Scientist: How can a nanobody cover a surface where greasy side chains lie among charges and backbone groups that need polar partners? That is the problem posed by this FeS cluster biogenesis domain-containing protein from Bacillaceae.

The target sequence is MTFSITSAAANLYKDIELGAKEGLRFFVKYAGSGDSGGFSLGVTPAVPDENDYIQEVEGLRFFVKSEESWFAEDMKLDYDEKTDYFSCQIPGLA

The starting nanobody is EVQLVESGGGVVQPGGSLRLSCAASGFSIRLYAMSWVRQAPGKGPEWVSSILAPGSSLLYADSVKGRFTISRDNSKNTLYLQMNSLRPEDTALYYCAKEDDSGGNLYDYSSQGTLVTVSS

Folding the sequences together gives this model.
């Protein structure tokens, strides 16, 4: 299982306050209500465990919990500074 | 410290328009799903609209589709709700909400809200 985040996208997260040993945990949330809903990619500070999938980019540790990795296979986060467009490809949810 | 401050509410006649604003501080609005939720007198909270992140997909409750438009301005760190063709049943206290970090409920409510009253 692999996921990727570009340096441009990672830099958007540099202002989030992190405690000692914390990284940025990605997870999936439902948004909206009933048939009007969709999936959103959540992010929260948390301490990774040794079995978690970690990518270190721009000095930040981005990770997905091992038991939640099903959504993150081939997931790609990118930010286009020219158009101010923050995008995410999540093939596991498509 | 995360803060959300709503404004733009008021009294309008049916068919009128209002634009609500939600000024955010303590986080970058671009990184999180944001929502508008409303609560009419004597009723429970009702989800109105969301803008997702990443990707900025727009979601609307059926009761407001075609009349309301959610948007955000990342440079001002501000969320908006443009409300057109207002009806008396849109009367409510409107809150913006940030995506919940804990994985529980999707959204935290603001403590303040802005009141919209649609009446002749």
């Amino acid at each position: 299982m692999t996921f990727s985040i570009t340096s441009a996208a990672a830099n958007l997260y540099k202002d989030i306050e992190l405690g000692a040993k914390e990284g940025l945990r990605f997870f999936v949330k439902y948004a909206g209500s009933g048939d009007s809903g969709g999936f959103s990619l959540g992010v929260t500070p948390a301490v990774p465990d040794e079995n978690d999938y970690i990518q270190e980019v721009e000095g930040l540790r981005f990770f997905v919990k091992s038991e939640e990795s099903w959504f993150a296979e081939d997931m790609k986060l990118d930010y286009d500074e020219k158009t101010d467009y923050f995008s995410c490809q999540i093939p596991g949810l498509a | 410290e995360v803060q959300l401050v709503e404004s733009g509410g008021g009294v309008v006649q049916p068919g009128g328009s209002l634009r609500l604003s939600c000024a955010a501080s303590g986080f970058s609005i671009r990184l999180y799903a944001m929502s508008w939720v409303r609560q009419a007198p004597g009723k429970g909270p009702e989800w109105v609209s969301s803008i997702l992140a990443p990707g900025s997909s727009l979601l609307y409750a059926d009761s407001v589709k075609g009349r309301f438009t959610i948007s955000r301005d990342n440079s001002k760190n501000t969320l908006y709700l443009q409300m057109n063709s207002l009806r008396p049943e849109d009367t409510a206290l409107y809150y913006c909400a940030k995506e919940d970090d804990s994985g529980g409920n999707l959204y935290d409510y603001s403590s303040q809200g802005t009141l919209v009253t649609v009446s002749s």

Colleague: Every structure and shift in binding here comes from computation, not experiment. Numbering runs sequentially along each chain, with no antibody scheme. Each candidate is a mutation of the parent sequence, the best binder so far.

Scientist: What does D101L do?

Colleague: Predicted affinity increases, and the mutation is kept. In the binder's CDR3 loop, D101 makes a backbone hydrogen bond to target T44, which leucine only grazes. Binder D100 loses its bond to target K29, while binder D62 gains one to target S36. These exchanges don't clearly explain the gain.

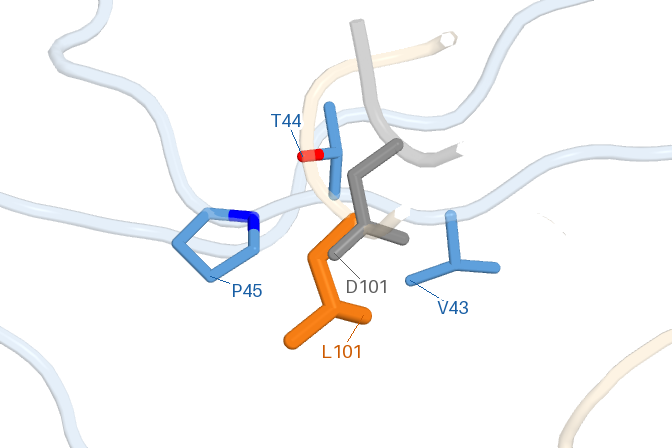
D101L beside target V43, T44 and P45, with the old side chain gray, the new one orange and target residues blue. Here and below, any dashes link polar atoms that lie close in one sampled model; the discussion ignores those that don't recur across predictions.

Scientist: And P54I, in CDR2?

Colleague: It is inferior by the score. Proline nestles against target strand residues L41, L77, F86, S87 and C88. Isoleucine keeps all but S87, but the binder shifts, suggesting that hydrophobicity cannot replace the ring's shape.

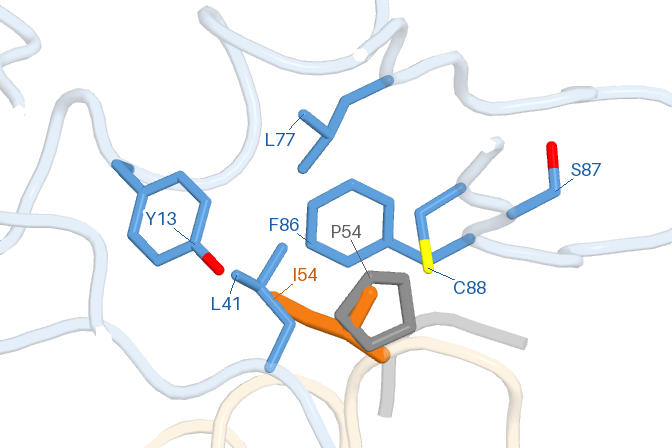
P54I among target L41, L77, F86, S87 and C88.

Scientist: What about L59F?

Colleague: Predicted affinity decreases. Leucine rests on target A31 and G37, and phenylalanine also reaches G38. However, binder L31 loses contact with target F86, so the extra bulk may disturb packing elsewhere.

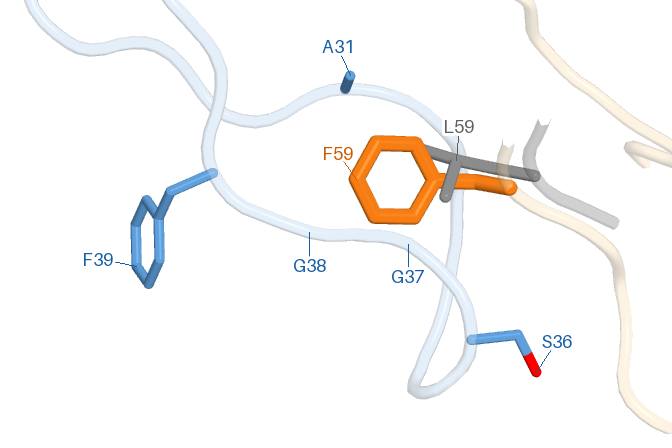
L59F near target A31, G37 and G38.

Scientist: How does E99M fare?

Colleague: It is far inferior by the score. Glutamate lies against target K29, whereas the methionine candidate has no reliable placement. Losing a negative charge near that lysine may be responsible.

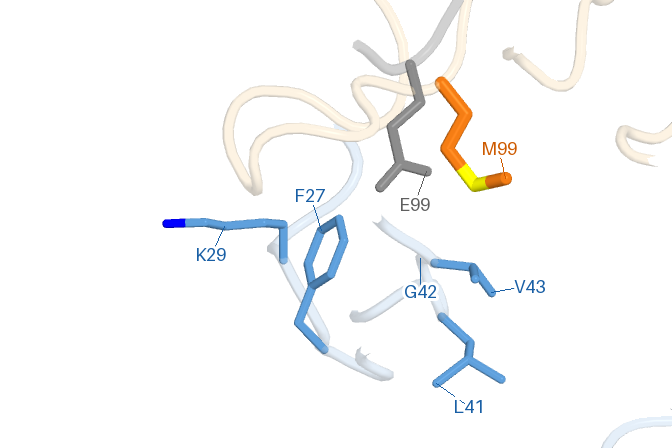
E99M with target F27, K29 and V43.

Scientist: What happens with L31F, in CDR1?

Colleague: Predicted affinity decreases sharply. Leucine fits against target helix residues L12 and Y13 and strand residue F86. With phenylalanine the binding arrangement is uncertain, perhaps because the ring is too large.

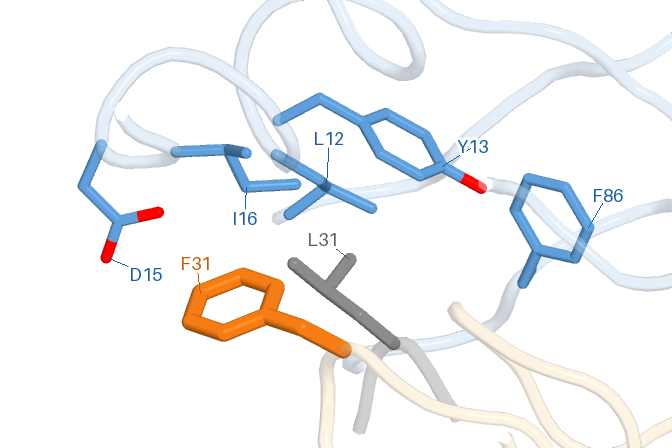
L31F beside target L12, Y13 and F86.

Scientist: And L31K?

Colleague: This candidate is far inferior by the score, with no dependable complex. Lysine would bring a charge into leucine's hydrophobic surroundings, where shedding water is probably costly.

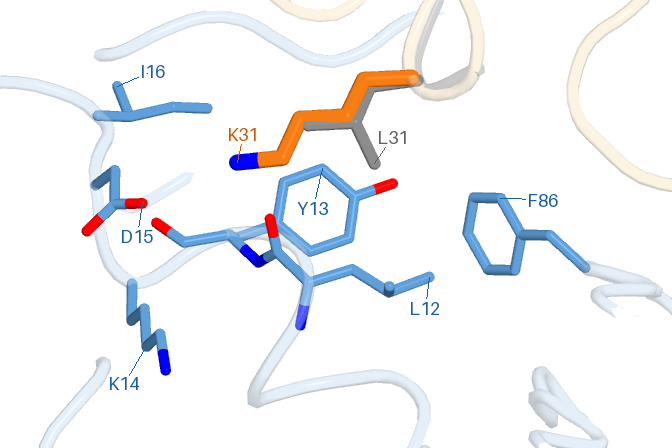
L31K laid onto the parent's pose, near target L12, Y13 and F86.

Scientist: What does L59Q give?

Colleague: A decrease in predicted affinity, and an uncertain pose. Glutamine may be too polar for leucine's place against target A31 and G37. Taken with phenylalanine, that suggests a preference for a medium-sized nonpolar group.

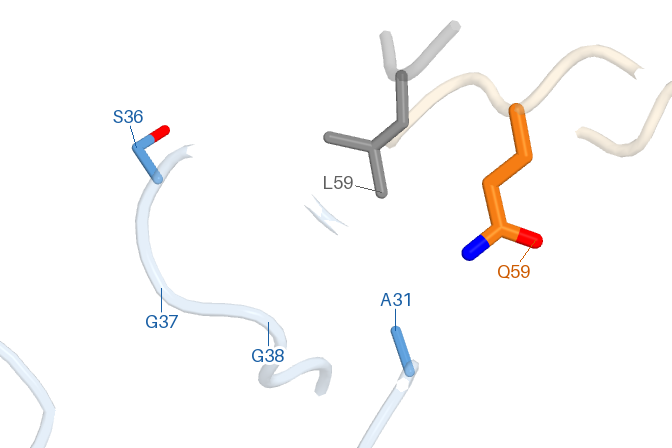
L59Q near target A31, S36 and G37.

Scientist: How about L52F?

Colleague: Predicted affinity decreases steeply. Leucine touches target S40, and the phenylalanine candidate cannot be placed with confidence. A rigid ring may crowd that strand.

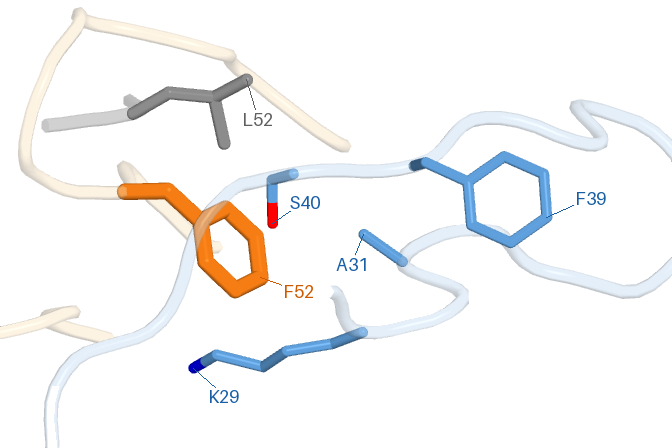
L52F with target K29, F39 and S40.

Scientist: What follows from R30L?

Colleague: By the score, it is far inferior. Arginine both leans on target L12 and forms a salt bridge with target D84. Leucine cannot pair charges, which may be why no convincing complex emerges.

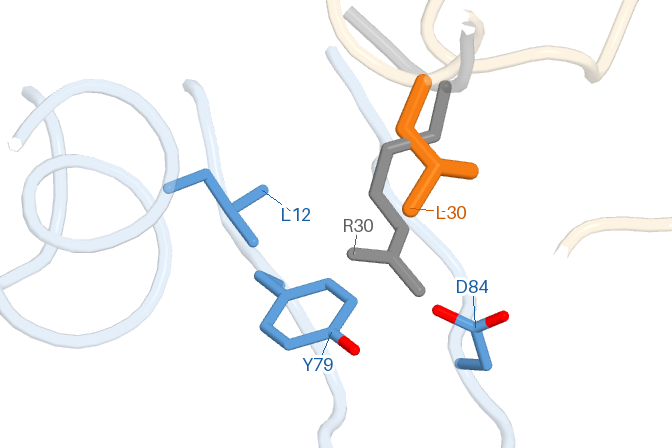
R30L superimposed on the parent's pose, beside target L12, Y79 and D84.

Scientist: And P54S?

Colleague: There is a large decrease in predicted affinity, and the docking is unresolved. Small, polar serine probably supplies neither proline's rigidity nor its cover for target L41, L77 and F86.

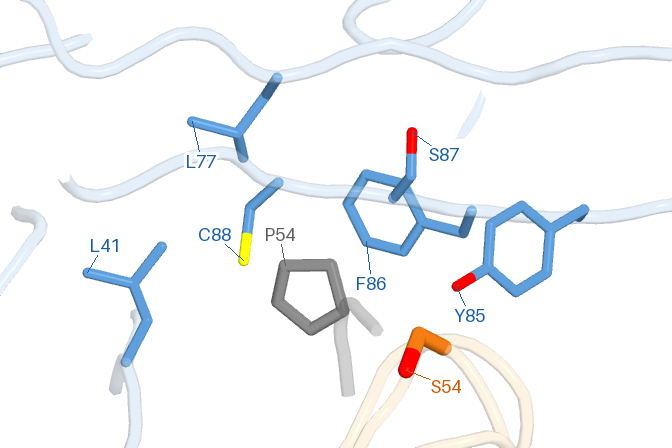
P54S overlaid on the parent's pose, among target L41, L77, F86 and C88.

Scientist: What about G55D, next door?

Colleague: It is superior by the score and becomes the parent sequence. Glycine's backbone hydrogen bonds to target Y85 and F86 give way as the binder shifts. Aspartate instead bonds to target S40 and the L41 backbone, and touches C88. Binder S28 also gains a bond to target D15, and binder R30 settles against target Y79 and F86, though binder W47 and L52 lose contacts. The benefit may come from both the new bonds and the repositioning.

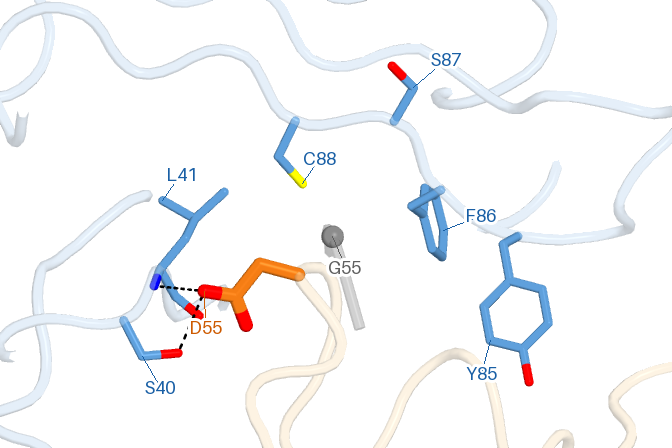
G55D with target S40, L41, Y85, F86 and C88.

Scientist: How does P54E do on that parent?

Colleague: Predicted affinity decreases greatly, leaving no trustworthy pose. Proline now contacts target L41, V43, L77, F86 and C88, a nonpolar patch that probably cannot accommodate a carboxylate.

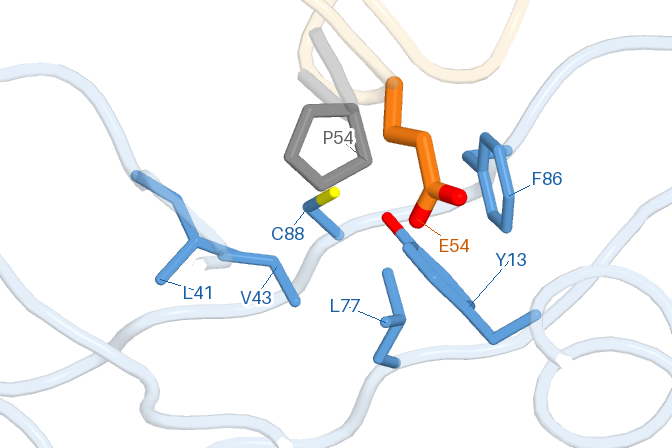
P54E laid onto the parent's pose, among target L41, V43, L77 and F86.

Scientist: And P54L?

Colleague: It is far inferior by the score, and its placement is doubtful. Leucine matches the greasy patch chemically, so proline's compact shape or backbone constraint seems to matter.

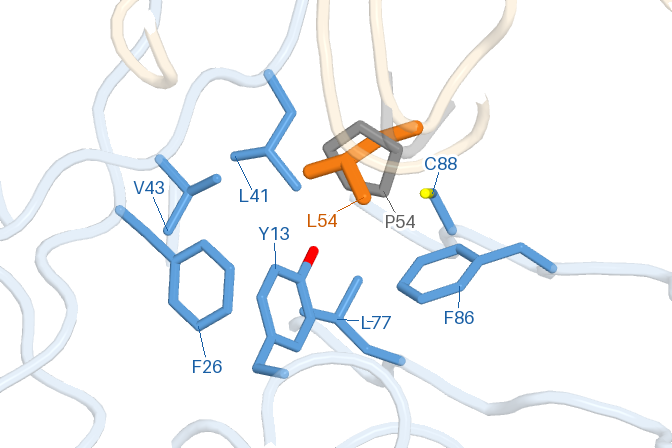
P54L surrounded by target L41, V43, L77, F86 and C88.

Scientist: What does L52E do?

Colleague: Predicted affinity increases, and the mutation joins the parent sequence. Leucine by now only brushes target S40. Glutamate packs against it and forms a salt bridge with target K29, which also gains a hydrogen bond from the backbone of binder A53. Binder D55 loses its bond to target S40, but charge pairing, which phenylalanine cannot offer, apparently outweighs that.

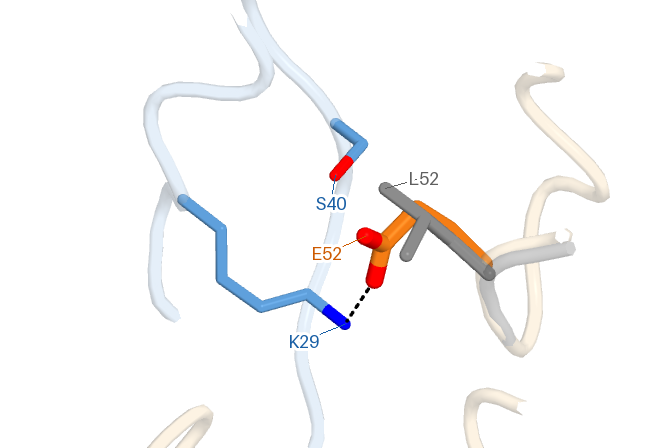
L52E beside target K29 and S40.

Scientist: What about S57E?

Colleague: Predicted affinity is essentially unchanged, so serine stays. It skims target F39 and S40, while glutamate skims only S40 and finds no charged partner.

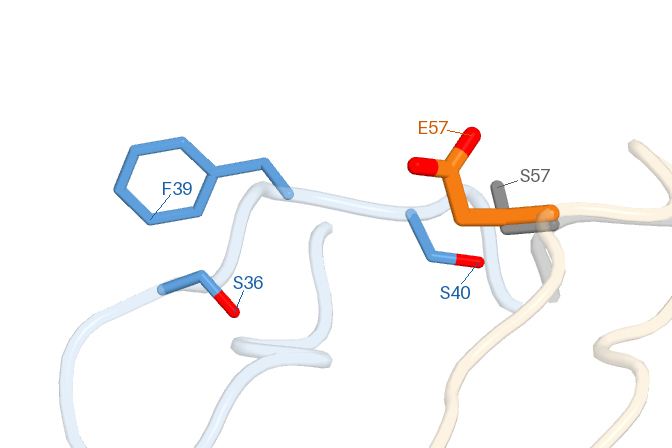
S57E near target S36, F39 and S40.

Scientist: And G104P, in CDR3?

Colleague: That candidate is inferior by the score. Neither residue touches the target consistently, so contacts offer no explanation. Proline might restrict the loop unfavorably.

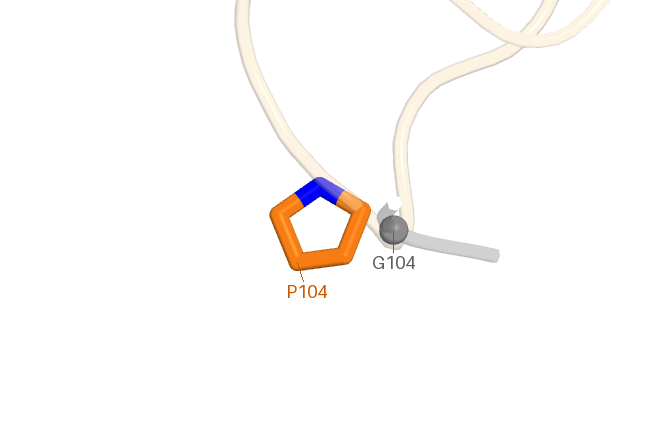
G104P, with no target residue near enough to draw.

Scientist: How does P54I fare with D55 and E52 in the binder?

Colleague: Predicted affinity decreases, as it does without them. Isoleucine keeps most of proline's contacts but loses target L77. Binder E99 gains a salt bridge to target K29, yet binder A53 loses its bond there, and binder R30 and D55 lose target F86 and C88, respectively. Proline may help position its neighbors.

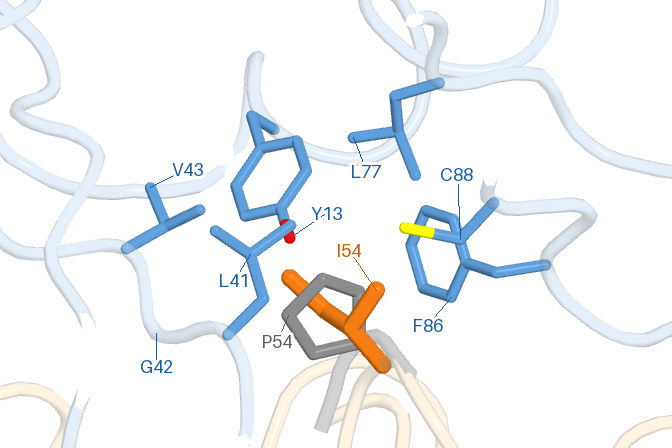
P54I among target L41, V43, L77, F86 and C88.

Scientist: Which design comes out best overall?

Colleague: L52E/G55D/D101L, which is far superior to the start by the score, although its modelled interface is only moderately confident.

Its sequence is EVQLVESGGGVVQPGGSLRLSCAASGFSIRLYAMSWVRQAPGKGPEWVSSIEAPDSSLLYADSVKGRFTISRDNSKNTLYLQMNSLRPEDTALYYCAKEDLSGGNLYDYSSQGTLVTVSS

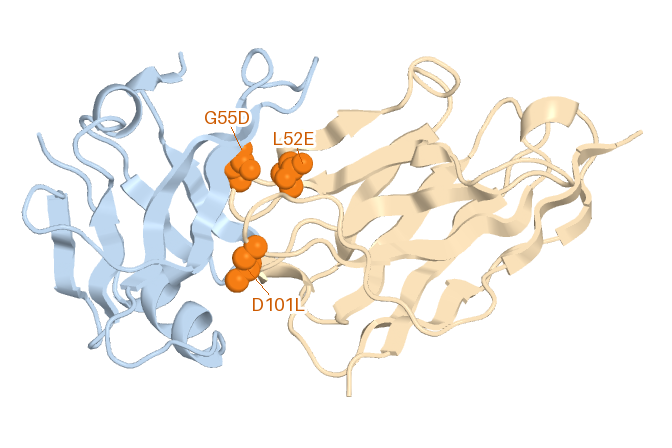
The final complex, with the target pale blue, the binder pale orange and the L52E/G55D/D101L side chains as orange spheres.

Scientist: So what does this target want from a binder?

Colleague: The predictions favor a closely fitted hydrophobic center: binder P54 against target L41, V43, L77, F86 and C88, and binder L31 against target L12, Y13, I16 and F86. Leucine also suits binder position 59, over target A31, and position 101, which ends up against target I16, T44 and P45.

Around that center, they favor charged side chains with specific partners: binder R30 with target D84, binder E52 with target K29, and binder D55 with the target's L41 backbone. They also support keeping binder E99 and G104.

On the binder, they argue against aromatic rings at 31, 52 or 59, charges at 31 or 54, glutamine at 59, and trading the proline at 54 even for another hydrophobic residue.